Side-chain replacements in a minibinder for a Bacillota acetyltransferase

The surface this binder covered, on an acetyltransferase from Bacillota, was made mostly of helices and loops, with aromatic side chains lying among charged and polar ones. The binder was a helical miniprotein of 87 residues. Every structure and outcome here was computed, and none was measured.

Target sequence: MKIRNACKEDAQQLIAIYASYVEKTAITFEYQVPSLEEFEERIEKTKQKFPYLVAEEEGILQGYAYASVYYNHAAYDWTVELSIYIKEEARGKHIGSQLYASLERNLQEAGFVNLLVCIALPNNASLTFHKKHGYEQVAHFKKVGYKFDKWYDIVWMQKRLLD

Starting binder: ETILEFILKRMYKVTDDQLRWMINRAIRELKEMADEFLYVRGNEKAAEILREQVAILERLAKKDEYSEEDKKELKKAAKKAIETVKQ

A model of the two together, with the target as the first chain:
């Protein structure tokens, strides 16, 4: 298995991974699966400012992770939000850990300091995963996300790459 | 430590992708500083100098790979910007 930079040609496989999260879960609050063209554009825009990584095994993408803006103000330019999506049948194979190890190394080398993740509850797998990787819960917002005719809590978790 | 100082410290030790991310952060910060010099401090000359460095950085940010000449240009722009901000 290989961790590499995404390219726009990856979009079709990545949409297939992401679509199951959009249609079946509140892990993303997006309501509709983006078009191929829109997903390609998201990859290219992100790569201008942040790492966008895929896990590949013999041409088949197993998952992906990327960083994005936390808040559009210069004071936050040292802070990013992270996102990770793993193909359902690829879960439990340490792919998320390998993606995050590479993502965090790239971010640290480029001078980023604060890594934030937003997790909709319930999601014990994600909470356990991030806690294991050194993230600490720093906020809990009650009933702020709406999807599937339900309200969801979110938590924010943080890892600082400097003391 | 500013992003410009970080660039000067790290520019030969990072990938071209990482350097581009750092350049894009520098662009954002310098634009805000140029506006501060112009609209808050009334220093049109410093603002103009900073905007000249922004133009250089914006051209560099569009590239996928950085030659030695690109890195020399980046280094010169970063040093000029740091010098100007400290006025």
């Amino acid at each position: 298995m290989k961790i590499r930079n995404a390219c726009k040609e990856d979009a079709q496989q990545l949409i297939a991974i992401y679509a199951s999260y959009v249609e079946k879960t509140a892990i993303t609050f997006e309501y509709q699966v983006p078009s191929l063209e829109e997903f390609e554009e998201r990859i290219e825009k992100t790569k201008q400012k942040f790492p966008y990584l895929v896990a590949e095994e013999e041409g088949i993408l197993q998952g992906y992770a990327y960083a994005s803006v936390y808040y559009n103000h210069a004071a936050y330019d040292w802070t990013v939000e992270l996102s990770i999506y793993i193909k359902e049948e690829a879960r439990g194979k340490h792919i998320g850990s390998q993606l995050y190890a590479s993502l965090e190394r790239n971010l640290q080398e480029a001078g980023f300091v604060n890594l934030l993740v937003c997790i909709a509850l319930p999601n014990n797998a994600s909470l356990t995963f991030h806690k294991k990787h050194g993230y600490e819960q720093v906020a809990h917002f009650k009933k702020v996300g709406y999807k599937f005719d339900k309200w969801y809590d979110i938590v924010w978790m943080q890892k600082r790459l400097l003391d | 430590e500013t992003i410009l100082e970080f660039i000067l410290k790290r520019m030969y030790k990072v990938t071209d992708d990482q350097l581009r991310w750092m350049i894009n952060r520098a662009i954002r910060e310098l634009k805000e500083m140029a506006d501060e010099f112009l609209y808050v401090r009334g220093n049109e000359k410093a603002a103009e100098i900073l905007r000249e460095q922004v133009a250089i950085l914006e051209r560099l940010a569009k590239k996928d790979e950085y030659s030695e000449e690109d890195k020399k240009e980046l280094k010169k722009a970063a040093k000029k910007a740091i010098e100007t901000v400290k006025q």

The binder's second helix made most of the contacts, reaching the target around Lys47 to Pro51, Asn72 to Asp77 and Asn106 to Phe112. Each variant was made from the best design so far, called the baseline, and compared with it.

1. With Arg28Gly, in the second helix, the binder was predicted to underperform the baseline. The arginine had formed a salt bridge with target Asp77, hydrogen-bonded to Asn72 and rested against His73 and Ala74. Glycine has no side chain to do this work and tends to destabilize helices, though the variant could not be placed reliably on the target.

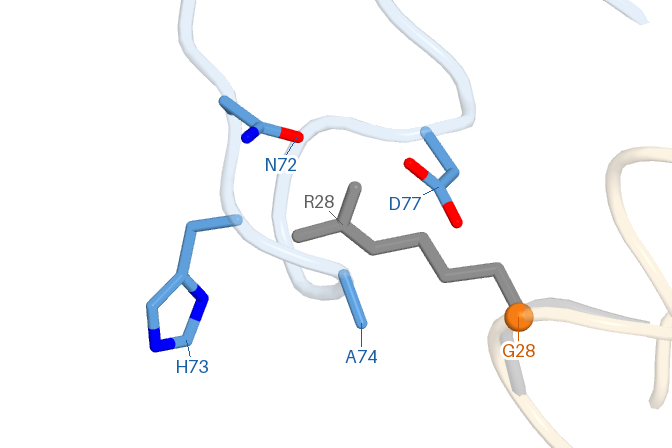
Arg28Gly laid onto the earlier design's pose, with the old side chain gray, the new residue orange and target Asn72, His73, Ala74 and Asp77 blue. These views use one predicted model apiece and draw its polar contacts as dashes; the discussion ignores those that don't recur across predictions.

2. The binder bearing Asn24His, one turn earlier, was predicted to engage the target more tightly and became the baseline. Histidine kept the contact with target Lys49 but lost asparagine's hydrogen bond to the Gln48 backbone. Elsewhere, binder Glu29 no longer sat close to the like-charged target Asp77, which may have eased a repulsion.

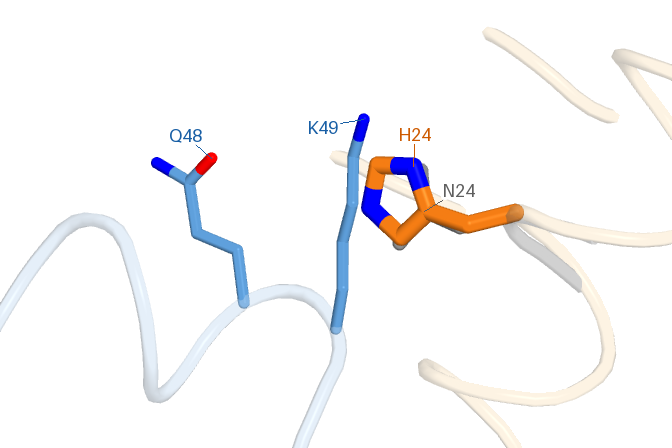
Asn24His beside target Gln48 and Lys49.

3. The sequence containing Gln18Asn, early in the second helix, was predicted to bind far more loosely. Contact with target Ala110 survived, but the hydrogen bonds to Asn106 and Glu109 did not. Asparagine carries the same amide on a chain one carbon shorter, so reach was probably the problem. A new bond from binder His24 to the target's Gln48 backbone did not compensate.

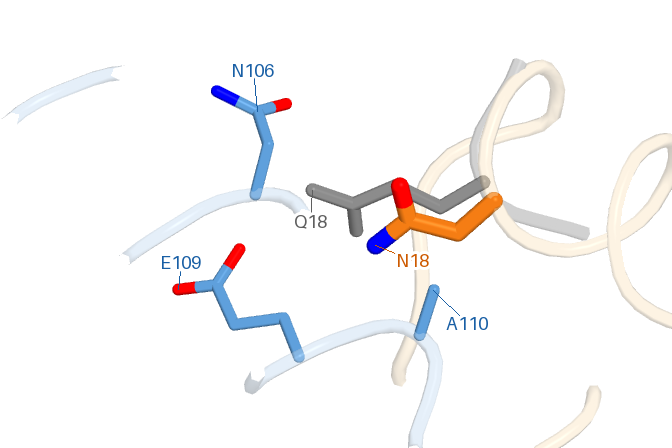
Gln18Asn with target Asn106, Glu109 and Ala110.

4. Where Glu29Tyr was made in the second helix, computed affinity climbed, and the replacement was carried forward. Glutamate had lacked a lasting partner, while tyrosine grazed target Ala74, and binder Arg20 gained a hydrogen bond to the target's Gln48 backbone. Removing a negative charge from the neighborhood of target Asp77 may also have helped.

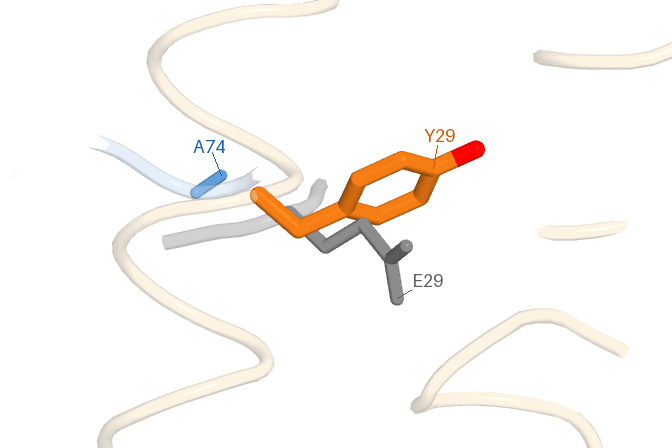
Glu29Tyr next to target Ala74.

5. Arg10Lys, in the first helix, was predicted to preserve affinity, and the baseline stayed as it was. Arginine's faint contact with target Glu109 disappeared, as did binder Arg20's packing against target Gln48. Neither seemed to matter much in this design.

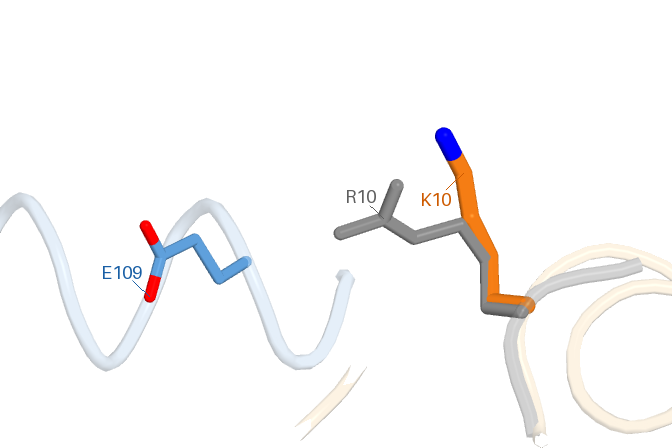
Arg10Lys near target Glu109.

6. For Glu32Leu, farther along the second helix, the prediction was worse. In the baseline, glutamate lay against target Ala74 and hydrogen-bonded to its backbone. Leucine's nonpolar side chain cannot make that bond and only brushed Ala74, a likely reason for the decline. Binder Arg28 also lost its packing against target Asn72.

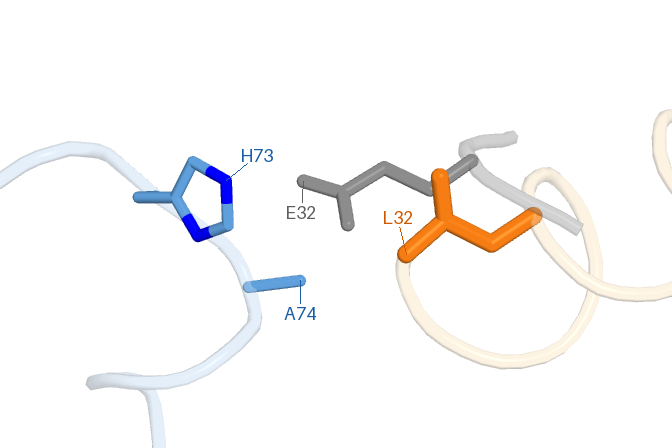
Glu32Leu with target His73 and Ala74.

7. With Trp21Phe, in the second helix, the binder was predicted to perform like the baseline, which kept tryptophan. The larger ring had contacted target Lys49, Phe50, Pro51, Asn106 and Ala110 and hydrogen-bonded to the Lys47 backbone. Phenylalanine covered only Gln48 through Pro51, suggesting that an aromatic ring against this stretch was enough.

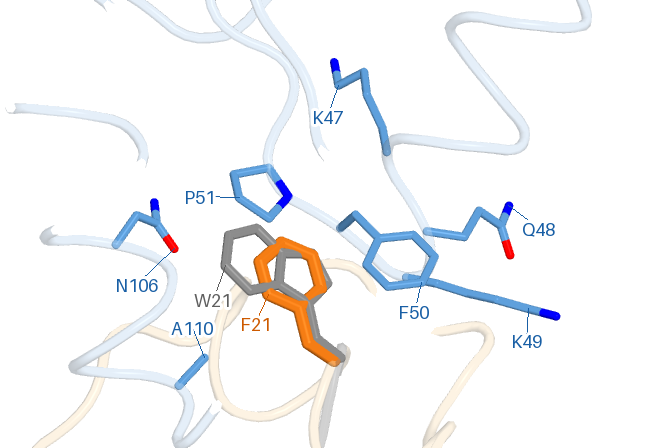
Trp21Phe among target Lys47 to Pro51, Asn106 and Ala110.

8. The binder bearing Arg28Lys was modelled as engaging the target about as tightly as the baseline, so arginine stayed. Lysine retained the salt bridge to target Asp77, the hydrogen bond to Asn72 and the contacts with His73 and Ala74. Set beside the glycine result, this pointed to a need for a long, positively charged side chain.

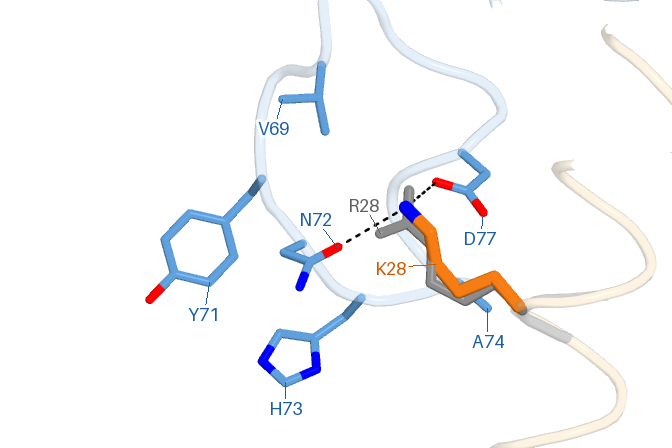
Arg28Lys with target Asn72, His73, Ala74 and Asp77.

9. The sequence containing Arg25Phe, in the middle of the second helix, was predicted to bind far more loosely. Arginine had stretched along target Asp77 and Phe112 and hydrogen-bonded to the Ala110 backbone. A rigid, uncharged ring offers no comparable donor, a plausible cause, although the variant's position on the target was uncertain.

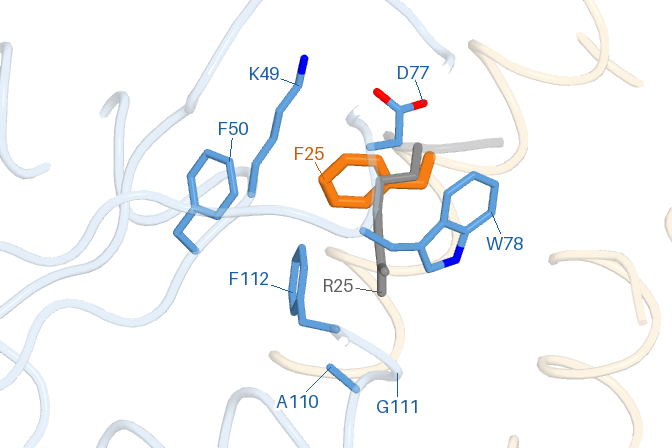
Arg25Phe amid target residues including Asp77, Trp78, Ala110 and Phe112.

10. Where Arg20Pro was made, expected affinity fell sharply. Arginine had hydrogen-bonded to the backbones of target Lys47 and Gln48 and leaned on the latter residue. Proline cannot donate those bonds and may also have distorted the second helix, but no dependable bound structure emerged to show this.

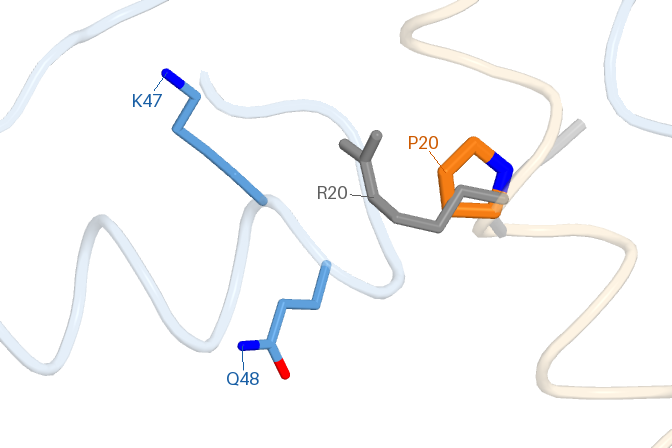
Arg20Pro beside target Lys47 and Gln48.

11. Arg25Met was predicted to reduce affinity greatly. Methionine still lay against target Asp77 and Phe112 but lost the bond to the Ala110 backbone. Binder Ile3 also left target Trp78, and binder Arg28 shifted its packing from target Asn72 and His73 to Asp77. Together with the phenylalanine result, this implied that arginine's charged, hydrogen-bonding tip mattered here.

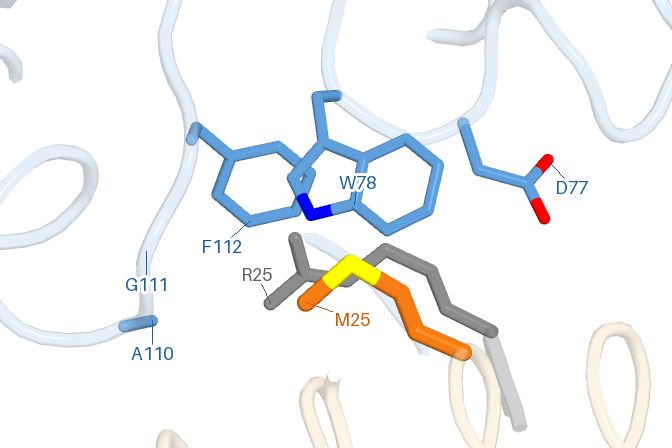
Arg25Met with target Asp77, Trp78 and Ala110 to Phe112.

12. For Glu32Thr, the prediction came out worse than the baseline. Threonine only skimmed target Ala74, and the backbone hydrogen bond vanished, as it had with leucine. Polarity alone was apparently no substitute for glutamate's reach and carboxylate.

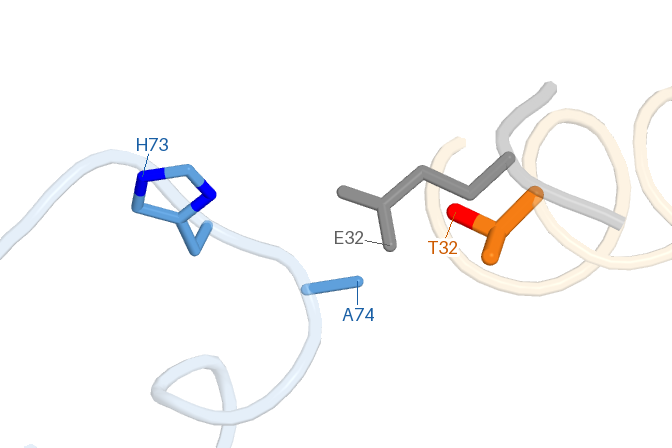
Glu32Thr near target His73 and Ala74.

13. With Trp21Thr, the binder was predicted to underperform the baseline by a wide margin. No trustworthy bound arrangement was found, so the new contacts were unknown. Small, branched threonine probably could not cover target Lys49, Phe50 and Pro51 as both aromatic rings had.

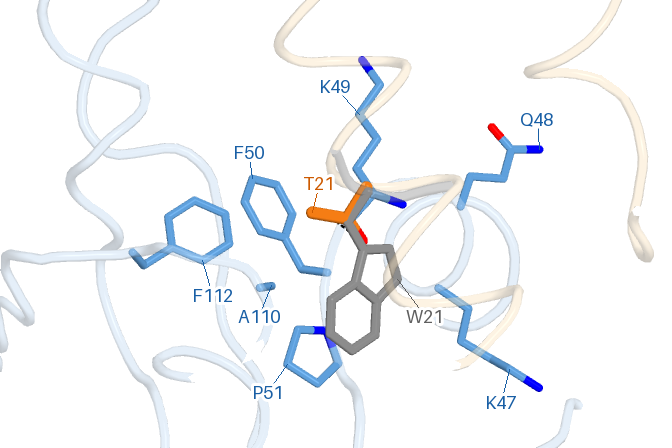
Trp21Thr with target Lys47 to Pro51, Ala110 and Phe112.

14. The binder bearing Phe6Leu, in the first helix, was predicted to engage the target more tightly and became the baseline. Phenylalanine had rested on target Ala110 and Gly111, whereas leucine met Trp78. Binder Arg10 gained a hydrogen bond to the target's Glu109 backbone, while binder Arg20 and Met22 lost packing against target Gln48 and Ala110, respectively. The smaller hydrophobic side chain may have let the first helix settle more favorably.

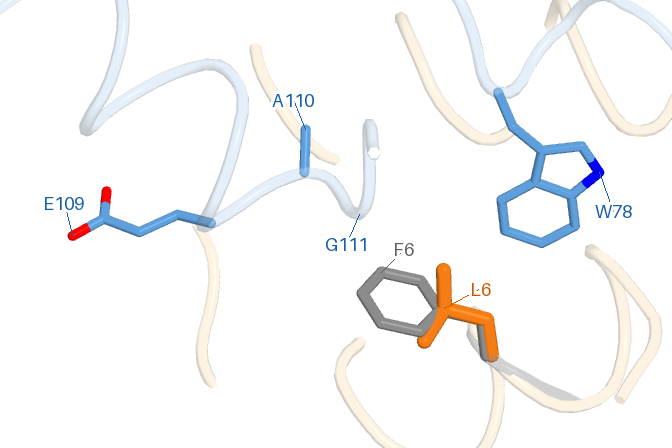
Phe6Leu with target Trp78, Glu109, Ala110 and Gly111.

15. The sequence containing Arg20His was predicted to bind more loosely. Histidine made only glancing contact with target Gln48 and lost the backbone hydrogen bonds to Lys47 and Gln48, perhaps for lack of reach. Binder Arg25 gained a bond to the target's Asp77 backbone without making up the difference.

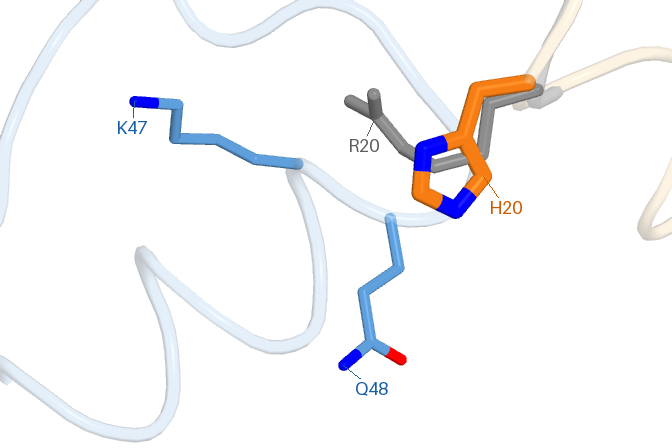
Arg20His beside target Lys47 and Gln48.

16. Where Asp17Gln was made, near the start of the second helix, computed affinity was preserved, and the baseline was retained. Glutamine turned a marginal contact with target Asn5 into a hydrogen bond. Meanwhile, binder Arg20 traded its backbone bonds to target Lys47 and Gln48 for packing against Gln48, so gains and losses may have cancelled.

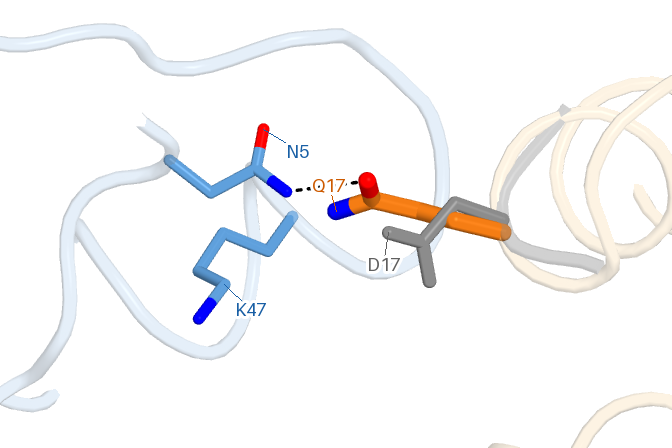
Asp17Gln with target Asn5 and Lys47.

The best design overall was Phe6Leu + Asn24His + Glu29Tyr. It was predicted to bind far better than the starting binder, and its interface was modelled with confidence.

Final binder: ETILELILKRMYKVTDDQLRWMIHRAIRYLKEMADEFLYVRGNEKAAEILREQVAILERLAKKDEYSEEDKKELKKAAKKAIETVKQ

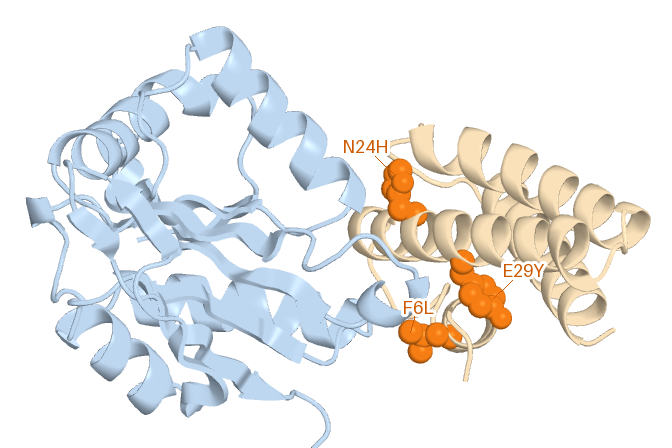
The final complex, with the target pale blue, the binder pale orange and the side chains of Phe6Leu + Asn24His + Glu29Tyr as orange spheres.

For this target, the predictions favored an interface carried by the binder's second helix. Position 21 needed an aromatic ring against target Lys49 to Pro51, and position 28 a long, positive side chain for target Asn72 and Asp77. Long hydrogen-bonding side chains were preferred around them: binder Gln18 for target Asn106 and Glu109, Arg20 for the target backbone at Lys47 and Gln48, Arg25 for that at Ala110, and Glu32 for that at Ala74.

The predictions also favored binder Leu6 against target Trp78, His24 against target Gln48 and Lys49, and Tyr29 against target Ala74, while tolerating lysine at binder position 10 and glutamine at 17. They argued against shortening the polar side chains at 18, 20 and 32, putting nonpolar ones at 25 or 32, using a small residue at 21, and placing proline at 20 or glycine at 28.